The target is an HIT domain-containing protein from a Candidatus Saccharibacteria bacterium.

Target sequence: MQQPSIFTRIINGEIPCHKIYEDDRVLAFLTTNPVADGHTLVVPKTQVDQIWDLEPNDYDYLWKTAQKIALHLRTVMDVDRVGVVVKGFEVPHTHIHLIPVSIHSGISFDPDPPASAADDDALAAIAERIRL

Starting minibinder sequence: MKIKDFKKISEISSFMGYPSVFVYENDKYKLTLAVAPIKKKGKKIYALYFNIYDKKEKESYYFSFDKDKDFKTIEEKKKEAEKLADEVLKKIQ

Modelled complex:
């Protein structure tokens, strides 16, 4: 049996997160090491390492949900764009990065470099502002 | 009840800013201990999260502690988490 990932433990409520969206199939929450305010992880509740290995129905649902969240983020965060990254080296559980970004912000879309941890109270406030 | 009355079933080392996680289980409970680096008021500290799942009642107790301490190794994180686990387990007796 596959060991539960850190994201599965978050999904199960074993570890807390700054949640912004949840349904029966998807959980979305703010990363603690954001490259920009509102940097969100959209995670399927099915534990599959790489996004390309998701069953087609799960794959479609994940992206449809990510689109809904991204449209909301663009409005709430009042940004020019929502960048999308799928990379997946840090946790062996599919996750889509949604990164609110405006032109000339200088934001790097590489979530692997050590980013400065965001203040926990700031994350809570941002999550409250975004939560669907 | 004390952490020694549990069997350790999982350990995940911290990676790329994610928590170190230690999971224990006995006949009645599953205990998840997470040691997470967080920032509060501009200072890097650690949050220790405890989820205690009661298998019979299908409910969880949740506890959180902040520690202003510089943990250098996973062993230091585990030792501190297990020490606090004994105190937390008394609260659910």
């Amino acid at each position: 049996m596959q060991q539960p990932s850190i994201f599965t433990r978050i999904i199960n409520g074993e570890i807390p997160c700054h949640k912004i969206y949840e349904d029966d199939r998807v959980l979305a929450f703010l990363t603690t090491n954001p490259v920009a305010d509102g940097h969100t992880l959209v995670v399927p509740k099915t534990q599959v390492d790489q996004i390309w290995d998701l069953e087609p129905n799960d794959y479609d649902y994940l992206w449809k949900t990510a689109q809904k969240i991204a449209l909301h983020l663009r409005t709430v965060m009042d940004v020019d764009r929502v960048g999308v990254v799928v990379k997946g080296f840090e946790v062996p559980h599919t996750h889509i990065h949604l990164i609110p970004v405006s032109i000339h912000s200088g934001i790097s879309f590489d979530p692997d470099p050590p980013a400065s941890a965001a203040d926990d109270d700031a994350l809570a406030a941002i999550a409250e502002r975004i939560r669907l | 009840m004390k952490i020694k009355d549990f069997k350790k079933i999982s350990e995940i080392s911290s990676f790329m800013g994610y928590p170190s996680v230690f999971v224990y289980e006995n006949d009645k409970y599953k205990l998840t201990l997470a040691v997470a680096p967080i920032k509060k008021k501009g200072k890097k500290i650690y949050a220790l999260y405890f989820n205690i799942y009661d298998k019979k009642e299908k409910e969880s107790y949740y506890f959180s502690f902040d520690k202003d301490k510089d943990f250098k190794t996973i062993e230091e994180k585990k030792k501190e988490a297990e020490k606090l686990a004994d105190e937390v387990l008394k609260k659910i007796q």

All structures and binding outcomes here are computer predictions, not measurements.

Round 1 introduces F15N+K39E into the binder. Its loop residue F15 packs on target E90, while K39, in strand 3, lies along target A117, A118 and D119 and forms a backbone hydrogen bond with D120. Predicted affinity falls sharply. N15 finds no steady partner, E39 keeps only the backbone bond, and binder N51 loses its hydrogen bond to target G13. Lost packing and an added negative charge beside the target's aspartates may both contribute.

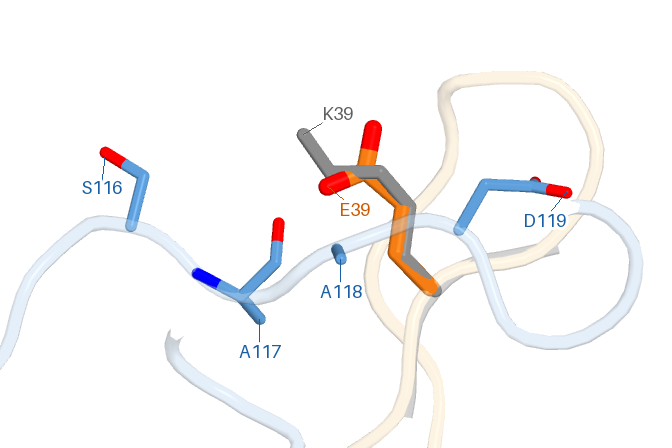
K39E near target S116 to D119, with the old side chain gray, the new one orange and target residues blue. In every panel, a dashed line is a polar contact in that particular model; some don't hold up in repeat predictions, and the text doesn't count them.

Round 2 tests Y18V+K39N. The binder's loop residue Y18 contacts target I6, F7, E90 and V91, and K39 follows the A117 to D120 stretch. The variant is strongly disfavored by the calculation. V18 reaches only I6, whereas N39 preserves the lysine's contacts and adds a hydrogen bond to the A117 backbone. Binder K40 also gains salt bridges to target D120 and D121. The small valine may pack too poorly, but neither mutation is isolated.

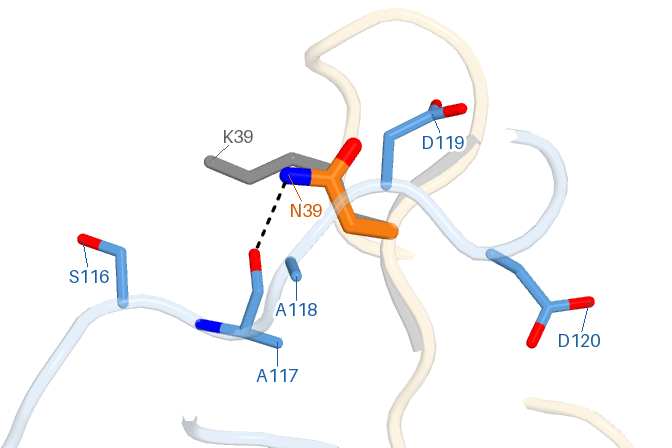
K39N beside target S116 to D120.

In round 3, F15M+K40F replaces the ring against target E90 and the strand 3 lysine against target D120. The model makes this design much less likely to bind. M15 only grazes E90, F40 rests on D121 instead of D120, and binder N51 again loses its bond to G13. A hydrophobic ring probably suits this acidic segment less well than lysine does.

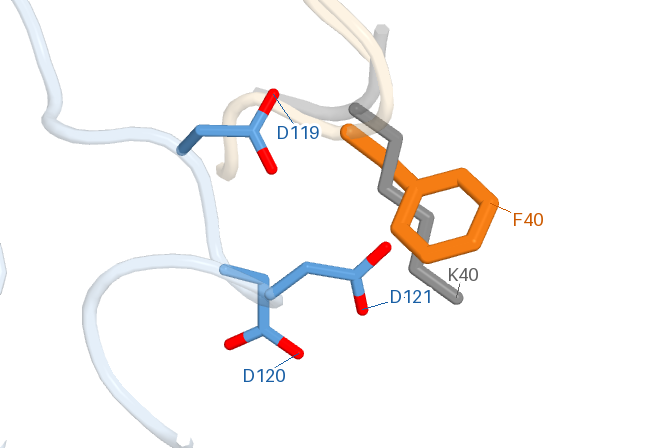
K40F beside target D119, D120 and D121.

Round 4 combines Y49E+N51Q+Y62F. In binder strand 4, Y49 packs on target P16, and N51 touches E14 and hydrogen-bonds to the G13 backbone. Y62, in strand 5, just brushes E14 and P16. A far weaker binder is expected, and no reliable pose emerges. Trading an aromatic partner of proline for a carboxylate could be costly, as could lengthening the amide at 51.

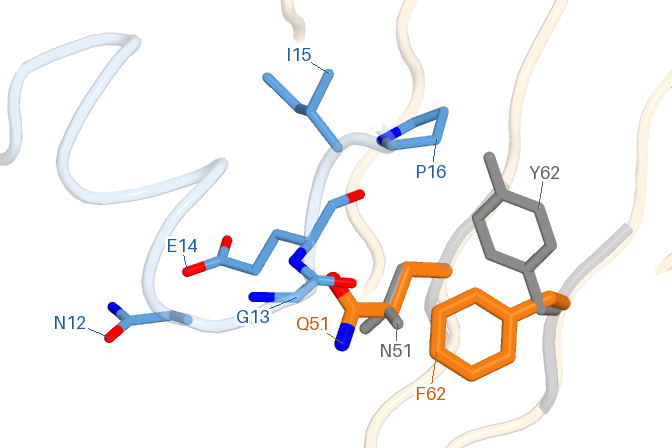
N51Q and Y62F near target N12 to P16, with the variant overlaid on the earlier design's pose.

Round 5 makes V21L+K39R+Y62W. Binder V21, in strand 2, packs on target I15, K39 runs along A117 to D120, and Y62 sits at the edge of E14 and P16. The combination is computed to be highly unfavorable. The model cannot place it with confidence. Every replacement is larger than the original, so crowding is a possible cause.

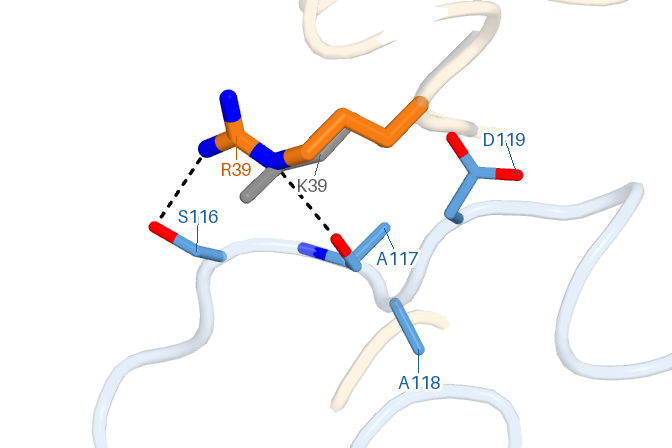
K39R near target S116 to D119.

F15L+K39L+K40E follows in round 6, altering the binder's contact with target E90 and the lysines along A117 to D120. Predicted affinity drops steeply, and the binding geometry becomes uncertain. Removing these positive charges and adding a negative one plausibly sets up repulsion with the target's aspartates.

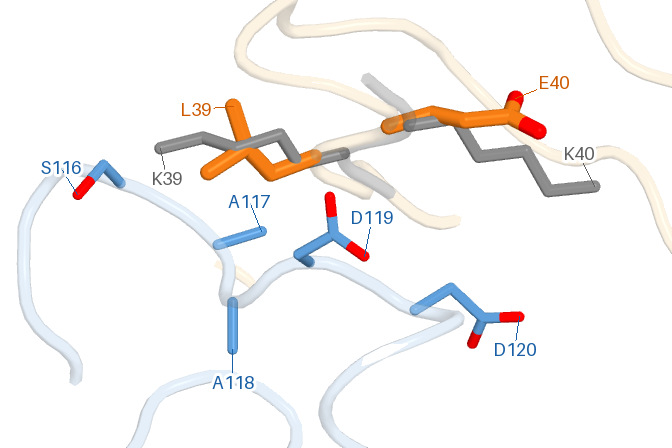
K39L and K40E near target S116 to D120.

Round 7 applies S10D+M16G+Y18L. Binder S10, in strand 1, only skims target Q3 and R9. In the following loop, M16 packs on target E90 and D112, and Y18 on I6, F7, E90 and V91. Predicted affinity rises, making this the best design so far, and all three mutations carry forward. D10 packs on Q3 and forms a salt bridge with R9, which binder V23 now also contacts. G16 retains only light contact with N33 and E90, and L18 with I6, E90 and V91. The new charge pair may drive the gain, though it is not tested alone. Extensive packing by this loop appears dispensable in this combination.

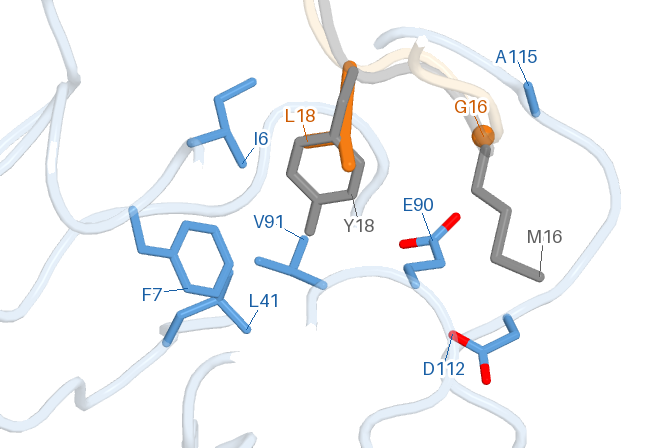
Y18L and M16G with target I6, F7, E90, V91 and D112.

Round 8 adds A34I+K41R to that design. Binder A34, in strand 3, sits against target I15, and the loop residue K41 makes a backbone hydrogen bond with D119. The calculation disfavors the pair by a wide margin. R41 keeps that bond and I34 touches both E14 and I15, but binder V21 shifts from I15 to R9, and V23 loses R9. The bulkier isoleucine may displace its neighbors from a surface that alanine already fits.

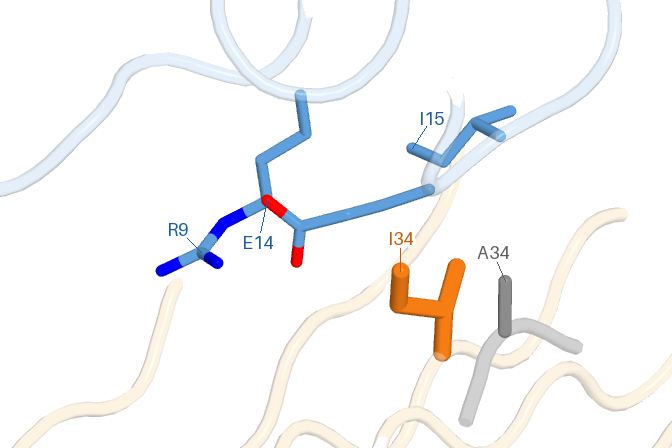
A34I with target R9, E14 and I15.

Round 9 tests V21D+T32N+G42Y. Binder V21 now packs on both target I6 and I15, T32 in strand 3 hydrogen-bonds to E14, and the loop residue G42 lightly touches D119. The variant is far less likely to bind, by the model, which finds no dependable pose. Burying aspartate against isoleucines is a likely penalty, and asparagine may not reproduce the threonine's bond.

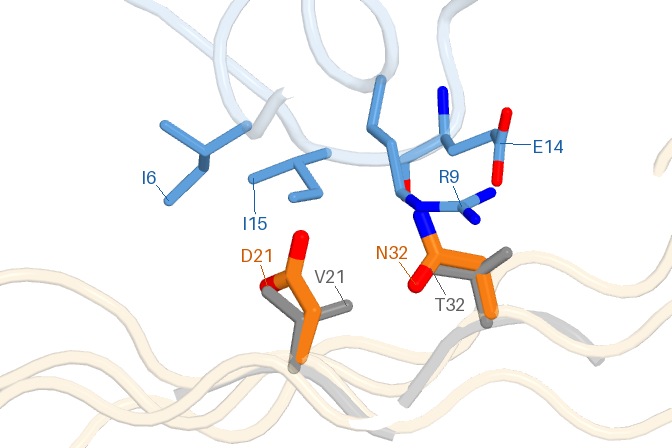
T32N and V21D near target I6, R9, E14 and I15, overlaid on the earlier design's pose.

In round 10, L18Y+N51T changes the binder leucine that grazes target I6, E90 and V91, and the asparagine bonded to the G13 backbone. The result is expected to be a weaker binder. Y18 recovers its original contacts, including F7, while T51 still touches E14 but loses the G13 bond. Binder P19 moves from I6 to I15, and V21 loses both. The missing bond or this disturbed packing may outweigh what tyrosine restores.

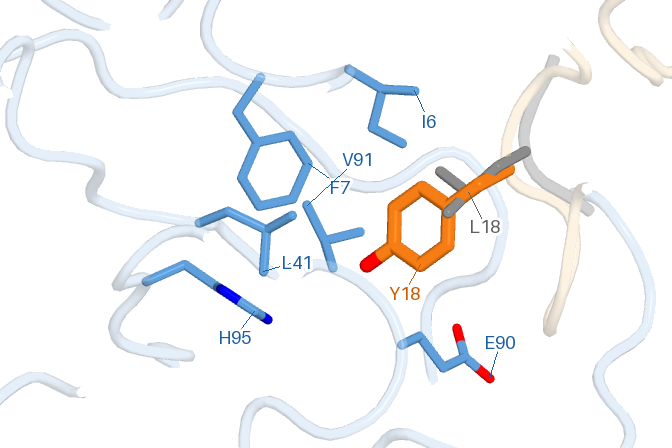
L18Y with target I6, F7, E90 and V91.

Round 11 introduces K41R+Y49F+N51E, at binder positions that contact target D119, P16, and G13 and E14, respectively. Predicted affinity falls a long way, with no trustworthy pose to inspect. N51E is a plausible cause, since a carboxylate cannot donate a hydrogen bond to the G13 backbone and would lie near the acidic E14. The other mutations cannot be ruled out.

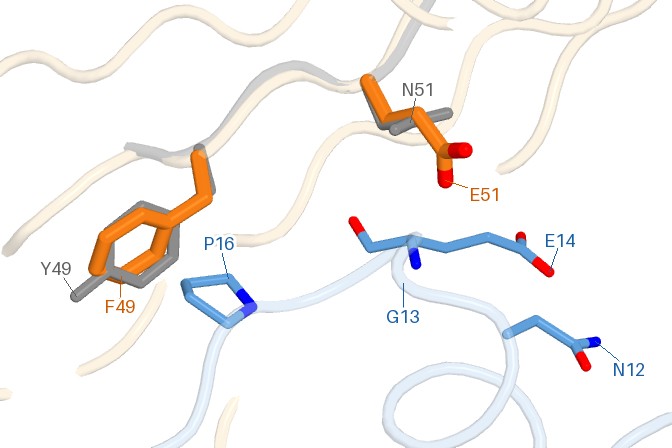
Y49F and N51E near target N12, G13, E14 and P16, overlaid on the earlier design's pose.

Round 12 makes D10E+T32K+Y62L. Binder D10 pairs with target R9, T32 hydrogen-bonds to E14, and Y62 by now bonds to the G13 backbone. These changes are computed to be very unfavorable and leave the pose unresolved. Although E10 and K32 carry charges that complement R9 and E14, their longer side chains may not fit the available space.

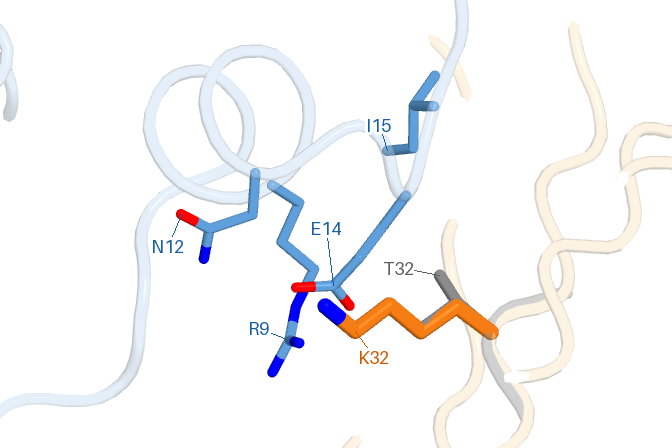
T32K near target R9, N12, E14 and I15, overlaid on the earlier design's pose.

Round 13 tests I12L+K30F. Binder I12, in strand 1, packs on target I6. K30, in strand 3, forms a salt bridge with E14 but also lies near the like-charged R9. A much weaker binder is predicted, and its placement is uncertain. Phenylalanine removes the possible repulsion but also the salt bridge, which may matter more. Leucine could also fit I6 less well.

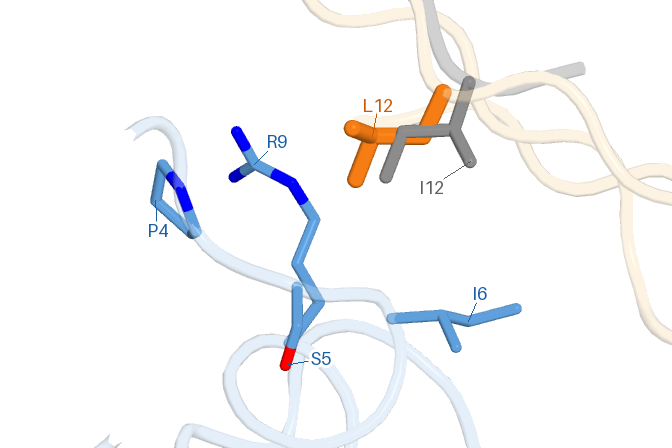
I12L near target P4, S5, I6 and R9, overlaid on the earlier design's pose.

Round 14 combines Y62N+I74Q. Binder Y62 hydrogen-bonds to the target's G13 backbone, while I74, in helix 1, has no steady target contact. The calculation favors this variant, which becomes the best design so far with both mutations retained. N62 only brushes G13, Q74 stays off the interface, and binder K39 regains packing on target A118. These contacts do not clearly explain the gain.

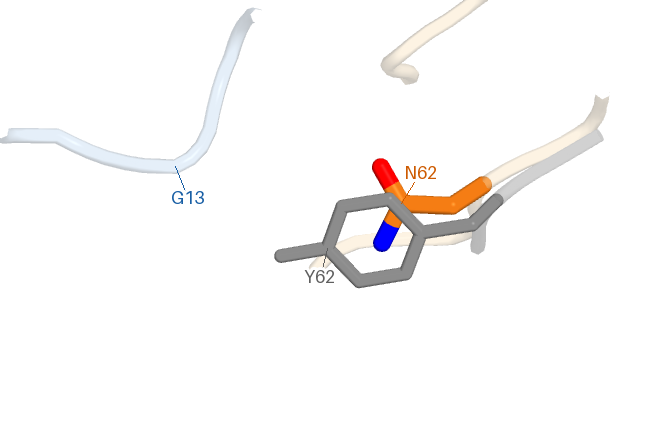
Y62N beside target G13.

Round 15 applies F15I+A36L+I45V. Binder F15 now barely reaches target E90, and neither A36 in strand 3 nor I45 in strand 4 steadily touches the target. Binding becomes less likely, by the model. I15 of the binder packs on E90 and G16 gains a backbone hydrogen bond with target N33, while L36 and V45 make no lasting contact. However, binder K39 loses A118 and D119, and K40 loses D120, suggesting an indirect loosening of that edge.

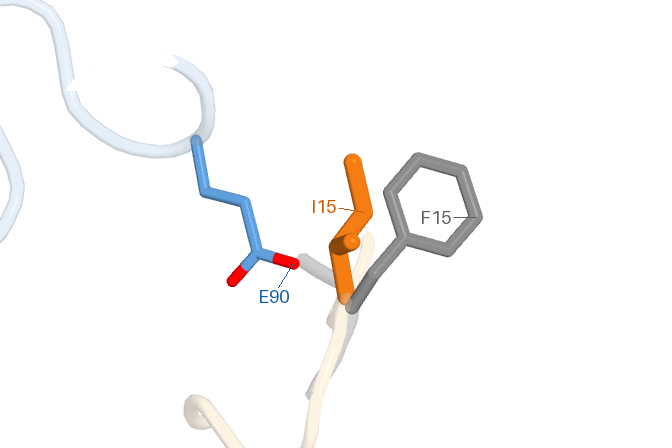
F15I beside target E90.

Round 16 tests F15I+A36L without I45V, again replacing the binder ring near target E90 and the non-contacting alanine. Predicted affinity falls, and neither new side chain holds a steady target contact. I45V is therefore not required for a decline, but the contacts do not reveal its cause.

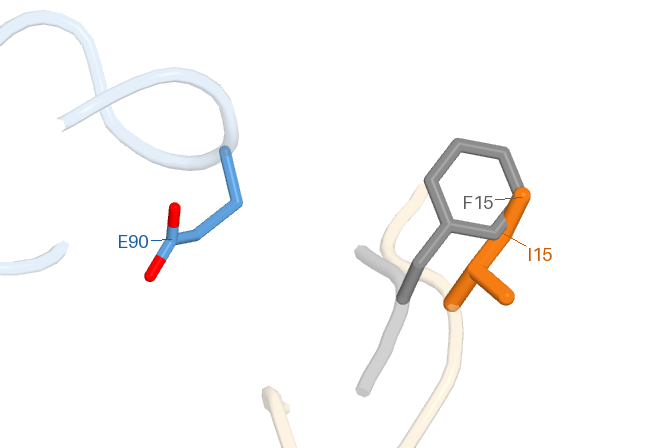
F15I near target E90.

The best design overall comes from round 14. It carries S10D+M16G+Y18L+Y62N+I74Q, has a confidently modelled interface and is expected to bind more strongly than the starting design.

Final sequence: MKIKDFKKIDEISSFGGLPSVFVYENDKYKLTLAVAPIKKKGKKIYALYFNIYDKKEKESYNFSFDKDKDFKTQEEKKKEAEKLADEVLKKIQ

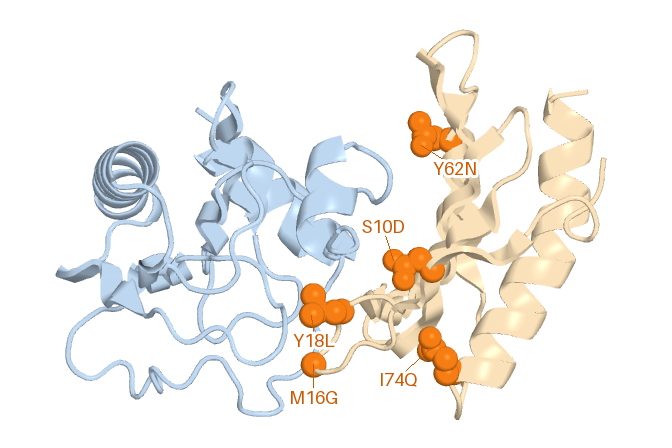
The final complex, with the target pale blue, the binder pale orange and side chains that differ from the start as orange spheres.

Because every round changes several residues, the preferences of individual positions are inferences. The predictions favor a binder that covers target I6 and I15 with compact nonpolar side chains (I12, P19, V21 and A34) and meets P16 with Y49. Around these, they favor D10 and V23 against target R9, K30 and T32 against E14, and N51 bonded to the G13 backbone. Along the target's acidic A117 to D120 stretch, they favor I38 and the lysines at 39 to 41, which combine packing with backbone hydrogen bonds.

Smaller residues are accommodated at binder positions 16, 18 and 62, although the variant with valine at 18 fares poorly. The calculations argue against added bulk at 21 and 34, replacement of T32 or N51, and acidic residues facing target I6, I15, E14 or the aspartates. They also suggest keeping F15 despite its slight contact, since every variant that replaces it is predicted to bind more weakly.